The starting design was a 65-residue minibinder that laid one strand and one helix against a SLOG family protein from Pseudoflavonifractor.

Target sequence: MEQYLTRRITDGINYLYSNNVRTFLTGGAIGFDALAAKAVLKCRESRSDIRLIVVMPCQDQTKGWGQSDIDAHELINRLADGAICPSERYYSGCMHQRNRILVDNSSTCICYLTQTEGGTAYTVNYARVKGLSVFNLAKGKKHSIISKTHL

Starting design: MYYYFKFRGMRITFNKKVPFKEMALIILKIVAKGPNINVEDIETPESLQKALEKAEKELEEKEKQ

Predicted starting complex, target first:
């Protein structure tokens, strides 16, 4: 599954790049965010004008994570071109602020959404209201448009 | 190696391997959309921090009106 998702994310990054997209934003979370960040970084190895920016909800985002997930997060941030962290500490609403930054600065949203409620569902709905192209990789179709920022 | 900036409680980080002005432009579009910032004046970390401080003051003034 992870290799399949990585391939689909990579195909989408290459497609968006061929359409002049260079800047990619990710939320810094475990799971899909990390997988997408790694895919962007891999593409940057051969397409050196690709930029990865990590948008974290707070500086202690990794509190309570397992060490392998902390290590991955730290590596991604070390290799990223930049990072934005709106808050030093967790507060109610910091995840929503982070997600609004992602959506408000993007034209395309790539997601892996399987549930009708929760933070991902809220963010995807916000993206649709804002007029972003939304491609949900849980639906398994080729030729999907994938999340990017037109800056 | 990294540059660090603060803006409205946000911590902003640039990788020094990326051309500075390119990153400054990207970040300003994300975090400072309201205030007008003269990007031609932004060549150094000091000039970016000054521009961010000016933008912060402008936003605070608007919020008080």
């Amino acid at each position: 599954m992870e290799q399949y998702l990585t391939r689909r994310i990579t195909d989408g990054i290459n497609y968006l790049y061929s359409n002049n997209v260079r800047t990619f934003l990710t939320g810094g979370a475990i799971g899909f965010d990390a997988l997408a960040a790694k895919a962007v970084l891999k593409c940057r190895e051969s397409r050196s004008d690709i930029r990865l920016i990590v948008v974290m909800p707070c500086q202690d985002q990794t509190k309570g994570w397992g060490q392998s997930d902390i290590d991955a997060h730290e590596l991604i941030n070390r290799l990223a071109d930049g990072a934005i962290c709106p808050s030093e500490r967790y507060y109610s609403g910091c995840m929503h602020q982070r997600n609004r930054i992602l959506v408000d600065n993007s034209s395309t949203c790539i997601c892996y959404l399987t549930q009708t409620e929760g933070g991902t569902a809220y963010t995807v709905n916000y993206a649709r209201v804002k007029g972003l192209s939304v491609f949900n990789l849980a639906k398994g179709k080729k030729h999907s448009i994938i999340s990017k920022t037109h800056l | 190696m990294y540059y660090y900036f603060k803006f409205r409680g946000m911590r902003i980080t640039f990788n020094k391997k990326v051309p500075f002005k390119e990153m400054a432009l990207i970040i300003l579009k994300i975090v400072a959309k309201g205030p007008n910032i003269n990007v031609e004046d932004i060549e150094t970390p000091e000039s970016l921090q000054k521009a961010l401080e000016k933008a912060e003051k402008e936003l605070e003034e608007k919020e008080k009106q």

The binder's second strand ran along a target strand, with Arg11, Thr13 and Asn15 making backbone hydrogen bonds to target Cys85, Ala83 and Asp81, respectively. Its first helix covered the target's hydrophobic Ile53 and Ile84, while binder Glu22 formed a salt bridge with target Arg51. All structures and binding effects described here were computed, and none was measured experimentally.

## Trial 1: Thr13Tyr/Ile26Gln/Ile30Glu

Thr13Tyr/Ile26Gln/Ile30Glu was computed to be highly unfavorable relative to the start, and no reliable pose emerged. Binder Ile30 had rested on target Ile84 and Asn105, so a partly buried glutamate was a plausible cause, though not an isolated one.

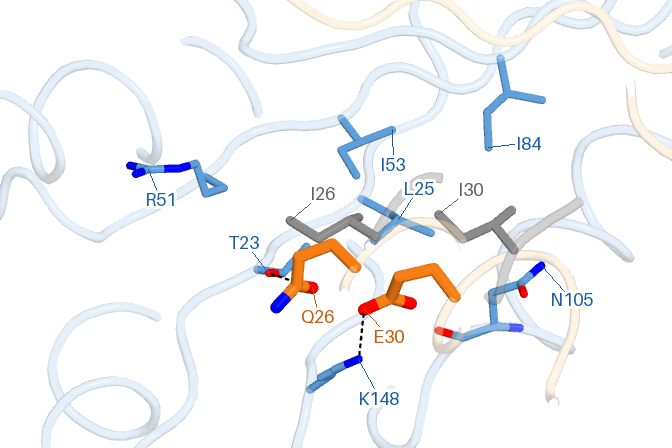
Ile30Glu and Ile26Gln near target Ile53, Ile84 and Asn105, with old side chains gray, new ones orange and target residues blue. The close-ups each come from a single predicted structure, whose polar contacts are dashed; some don't hold up in repeat predictions, and the text doesn't count them.

## Trial 2: Arg11Ala/Phe14Arg/Glu22Asp

The Arg11Ala/Phe14Arg/Glu22Asp variant was expected to be a much weaker binder than the start. It could not be placed confidently. The shorter aspartate may have failed to reach target Arg51, and replacing binder Phe14, which only grazed the target, may have disturbed the fold.

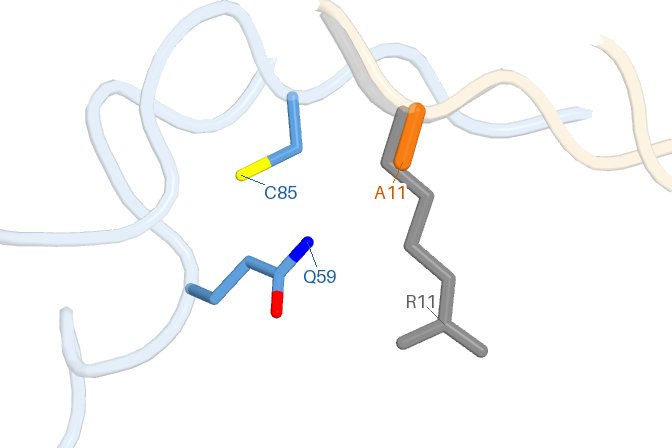
Arg11Ala beside target Gln59 and Cys85.

## Trial 3: Thr13Tyr/Asn15Lys/Ile26Gln

Also made on the starting design, Thr13Tyr/Asn15Lys/Ile26Gln was computed to be unfavorable. The strands stayed paired, but binder Lys15 sat close to target Arg44, suggesting charge repulsion. Binder residue 26 also exchanged packing on target Ile53 and Leu151 for Thr23.

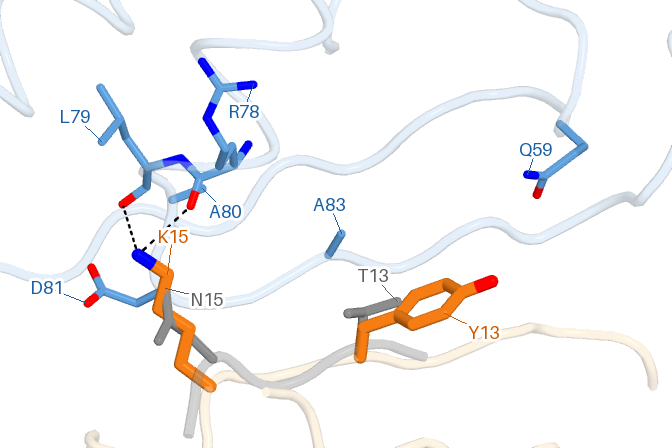
Asn15Lys and Thr13Tyr near target Leu79, Asp81 and Ala83.

## Trial 4: Met10Trp

Met10Trp was computed to be favorable and gave the best design so far. Methionine had packed on target Pro86 alone, whereas tryptophan also reached Ile84 and Ile101, and binder Ile12 settled onto Ile84 too. The broad ring probably buried more hydrophobic surface, outweighing contacts lost elsewhere. Binder Lys33 now formed a salt bridge with target Asp104.

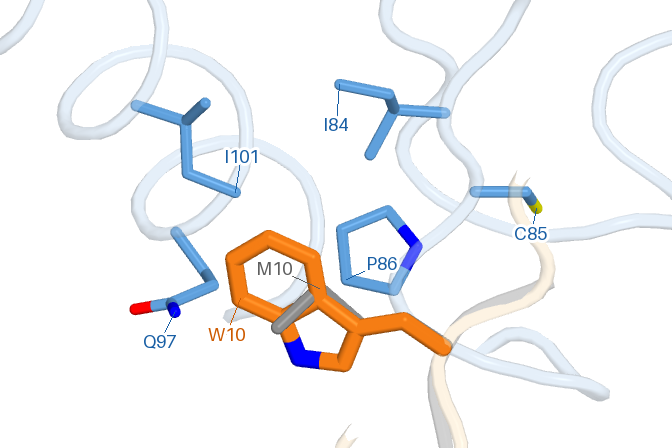
Met10Trp among target Ile84, Pro86 and Ile101.

## Trial 5: Ile12Leu/Ile30Arg/Lys33Tyr

With Ile12Leu/Ile30Arg/Lys33Tyr added, the Trp10 design was expected to be a weaker binder. Binder Leu12 still met target Ile84, but Arg30 traded its packing for a hydrogen bond to the backbone of target Asn105. Binder Tyr33 lost the salt bridge, and Trp10 left target Ile84. Poorer hydrophobic coverage may have contributed.

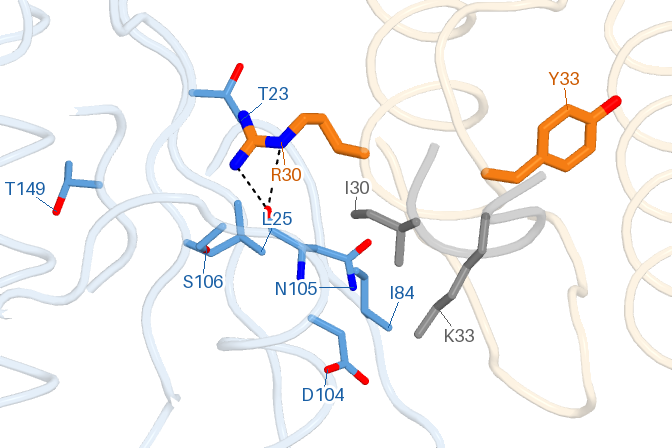
Ile30Arg and Lys33Tyr near target Ile84, Asp104 and Asn105.

## Trial 6: Tyr2Arg/Gly9Lys

Tyr2Arg/Gly9Lys was expected to make the Trp10 design a stronger binder, and both changes were kept. Binder Tyr2 had hydrogen-bonded to the backbone of target Arg78, and arginine extended this to Asn77 and Ala80. Its guanidinium group suits exposed carbonyls at a helix end, making it the likelier contributor, since binder Lys9 only brushed the target. Neither change was tried alone.

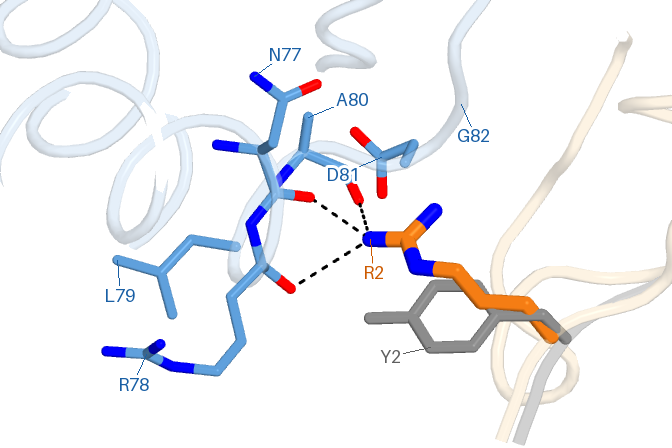
Tyr2Arg beside target Asn77, Arg78 and Ala80.

## Trial 7: Ile12Leu/Ile26Gln/Lys29Pro

Against the best design so far, Ile12Leu/Ile26Gln/Lys29Pro was computed to be roughly neutral and was not kept. Binder Gln26 gave up packing on target Ile53 but hydrogen-bonded to Thr23. Binder Arg11 gained a salt bridge to target Glu88 as binder Lys33 lost its own, so gains and losses may have cancelled.

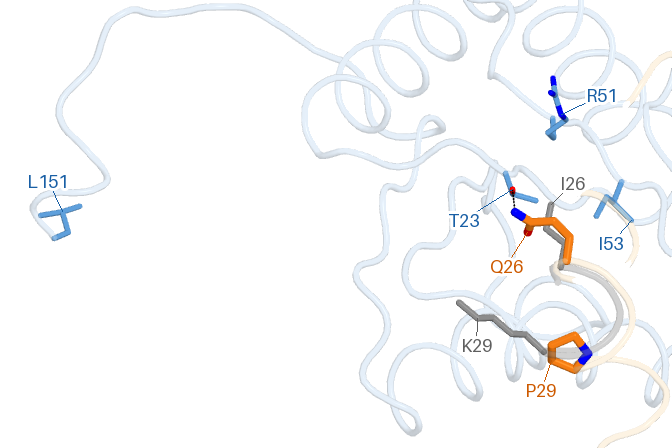
Ile26Gln and Lys29Pro with target Thr23, Ile53 and Leu151.

## Trial 8: Trp10Glu/Arg11Met/Val18Tyr

Trp10Glu/Arg11Met/Val18Tyr was computed to be strongly unfavorable, leaving no trustworthy pose. Glutamate probably suited the hydrophobic site of binder Trp10 poorly. Tyrosine may also have been too bulky where binder Val18 had fitted against target Arg51 and Asp81.

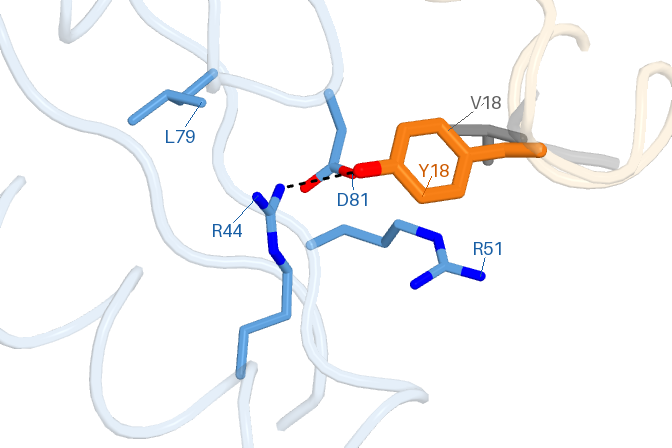
Val18Tyr near target Arg44, Arg51 and Asp81.

## Trial 9: Lys9Pro/Arg11Lys

A much weaker binder was expected from Lys9Pro/Arg11Lys. Binder Lys11 kept the backbone bond to target Cys85, but binder Ile12 lost target Ile84, and binder Met23 lost target Ile53 and Asp81. Proline restricts the backbone and may have distorted the turn leading into the pairing strand.

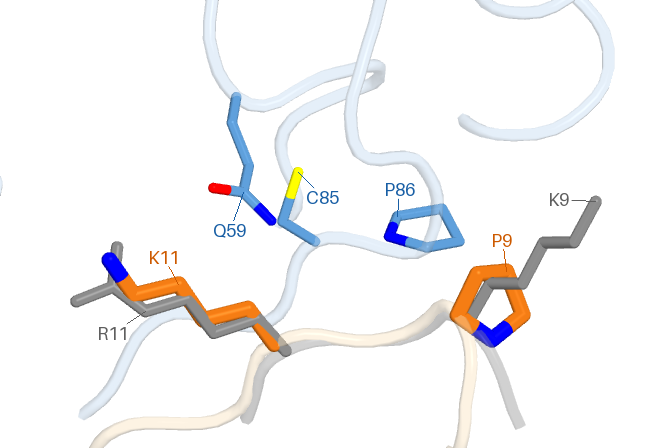
Arg11Lys and Lys9Pro beside target Gln59, Cys85 and Pro86.

## Trial 10: Lys9Pro/Trp10Val/Val18Ala

Lys9Pro/Trp10Val/Val18Ala was computed to be very unfavorable. The smaller side chains reached less of the target: binder Val10 kept only Pro86, and binder Ala18 only Asp81. Binder Arg2 also lost hydrogen bonds. Reduced packing was a plausible cause, although the proline, shared with trial 9, could also have mattered.

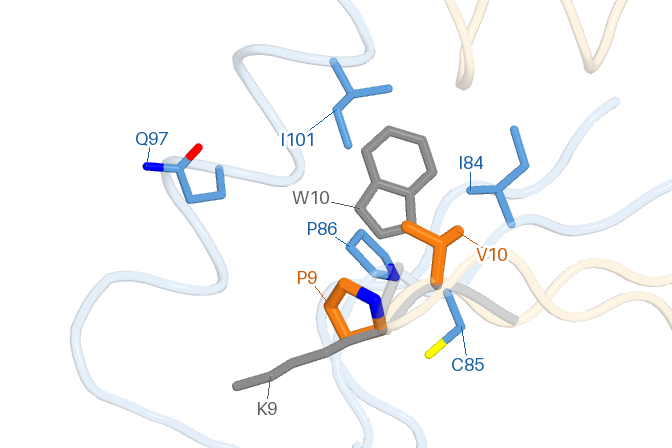
Trp10Val and Lys9Pro near target Ile84, Pro86 and Ile101.

## Trial 11: Ile26Gln/Lys29Pro/Leu48Phe

Ile26Gln/Lys29Pro/Leu48Phe left expected binding about unchanged, so the trial 6 design stayed. Binder residue 48 made no lasting target contact before or after. As in trial 7, bonds to target Thr23 and Glu88 appeared while the bridge to Asp104 disappeared.

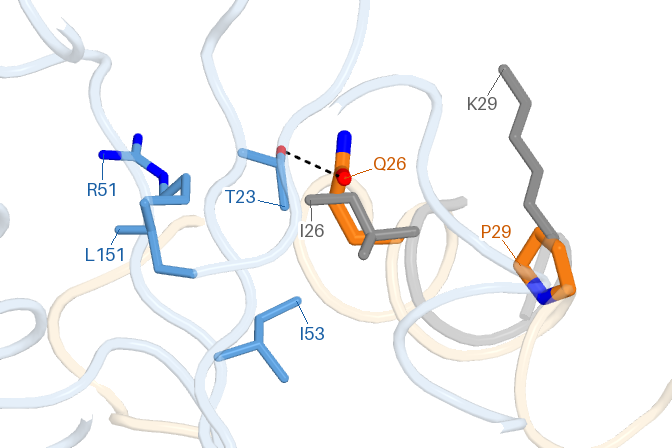
Ile26Gln and Lys29Pro with target Thr23, Arg51 and Ile53.

## Trial 12: Thr13Ser/Ile26Gln/Lys29Pro

Thr13Ser/Ile26Gln/Lys29Pro was computed to be favorable, and all three changes were carried forward. Contacts resembled those in trials 7 and 11, with an added hydrogen bond from the backbone of binder Gln26 to target Lys148. The comparison pointed toward binder Ser13 without isolating it. Serine merely kept threonine's backbone bond to target Ala83, so its own contacts did not explain the gain.

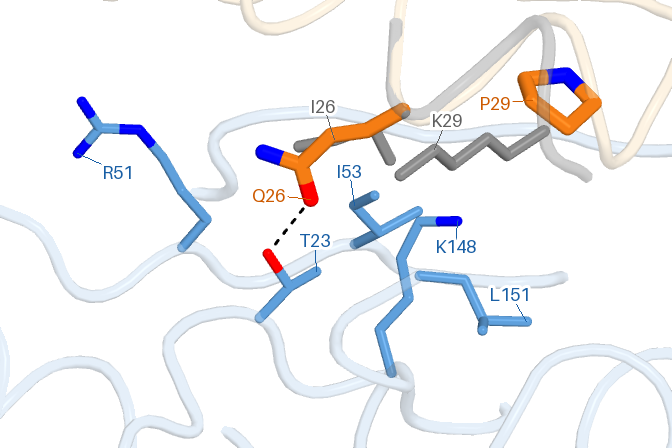
Ile26Gln and Lys29Pro with target Thr23, Ile53 and Lys148.

## Trial 13: Ile27Gly

With Ile27Gly alone, the best design so far was expected to become a far weaker binder, and its placement turned uncertain. Binder Ile27 had packed on target Ile53 and Ile84. Glycine presumably left a cavity there, and its flexibility may have loosened the helix.

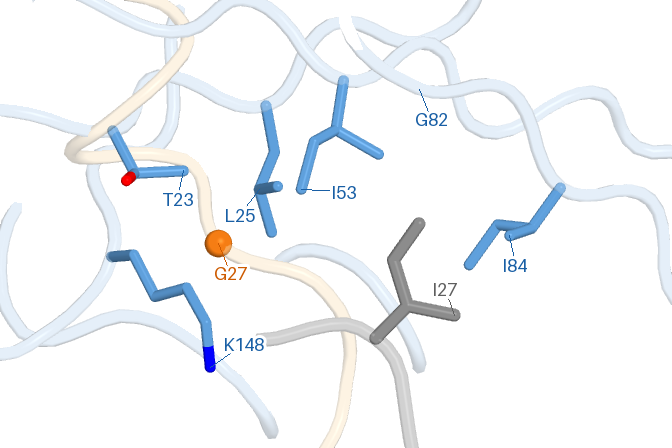
Ile27Gly, overlaid on the earlier design's pose, near target Ile53 and Ile84.

## Trial 14: Ser13Thr/Gln26Ser/Lys33Arg

Ser13Thr/Gln26Ser/Lys33Arg was computed to be unfavorable. The shorter binder Ser26 lost the bonds to target Thr23 and Lys148, and binder Arg2 lost its hold on the target backbone. A new hydrogen bond from binder Arg33 to target Asn105 apparently did not compensate, and restoring threonine may have added to the cost.

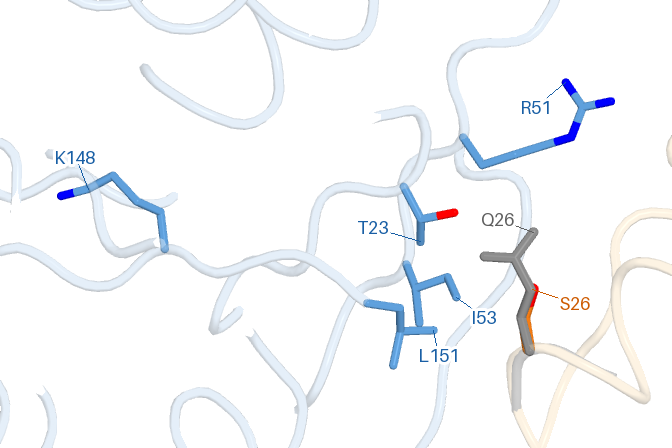
Gln26Ser near target Thr23, Ile53 and Lys148.

## Trial 15: Ile12Glu/Met23Asp

Ile12Glu/Met23Asp was expected to yield a much weaker binder, and no dependable pose was found. Binder Ile12 had covered target Ile84, while binder Met23 lay against target Arg51, Ile53 and Asp81. Carboxylates would probably be costly to bury there, and Asp81 might repel the new aspartate.

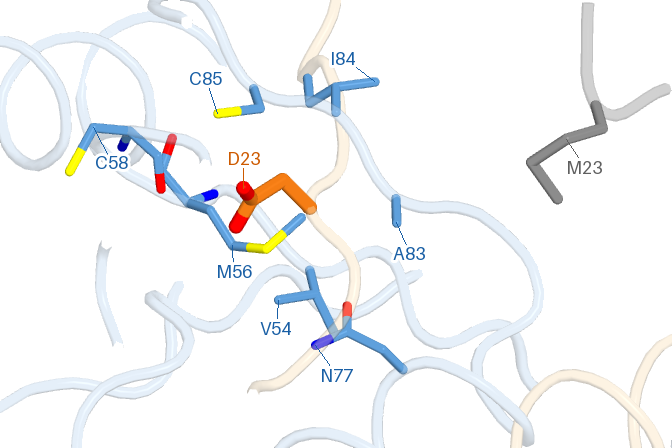
Met23Asp, overlaid on the earlier design's pose, with target Ala83, Ile84 and Cys85.

## Trial 16: Ile30Phe

Ile30Phe was computed to be about neutral and was not adopted. The ring retained target Ile84 and Asn105 and added Leu25, Ile53, Val55 and Ile101. Binder Met23 and Val31 lost some packing, which may have offset the wider reach.

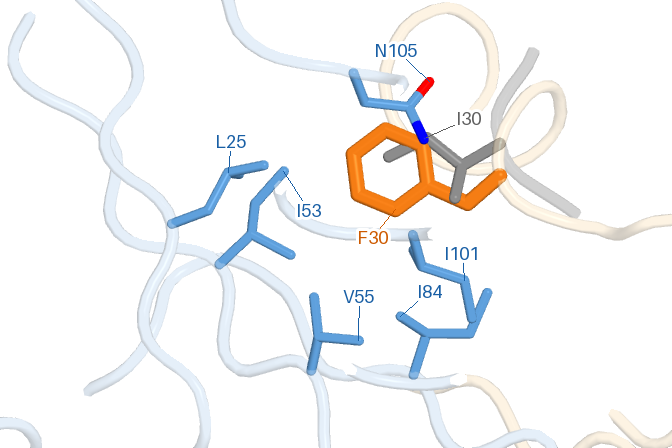
Ile30Phe among target Leu25, Ile53, Val55, Ile84 and Ile101.

## The resulting design

The best design overall came from trial 12 and carried Tyr2Arg/Gly9Lys/Met10Trp/Thr13Ser/Ile26Gln/Lys29Pro. It had a confidently modeled interface and was expected to be a much stronger binder than the start.

Final design: MRYYFKFRKWRISFNKKVPFKEMALQILPIVAKGPNINVEDIETPESLQKALEKAEKELEEKEKQ

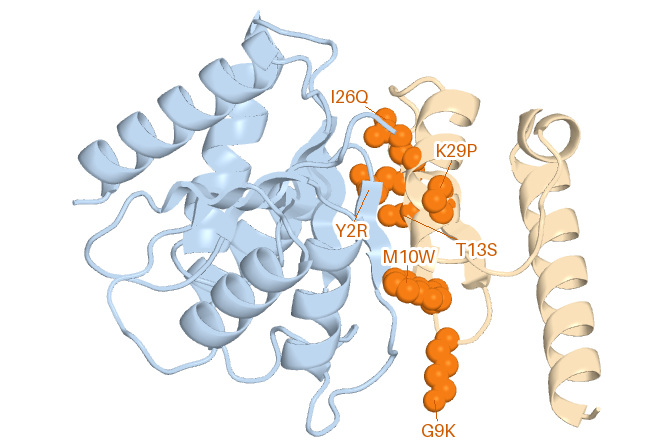
The final complex, with the target pale blue, the binder pale orange and side chains that differ from the start as orange spheres.

## What this target wants from a binder

The predictions favored a binder strand paired through positions 11, 13 and 15 with target Cys85, Ala83 and Asp81, alongside hydrophobic cover for target Ile53, Ile84, Pro86 and Ile101. The clearest evidence supported a large aromatic at binder position 10 and retaining isoleucine at 27. Nonpolar residues at 12, 18, 23 and 30 completed the packing, though extra bulk at 30 brought no computed gain.

Around the rim, the favored design used polar side chains: Arg2 against the target backbone, Arg11 and Glu22 opposite target Glu88 and Arg51, Gln26 at target Thr23, and a small serine at 13. Support for these came only from combined changes.

The predictions argued against glycine at binder position 27 and, less directly, against charges at 10, 12, 23 or 30, lysine at 15 near target Arg44, and proline at 9 just before the pairing strand.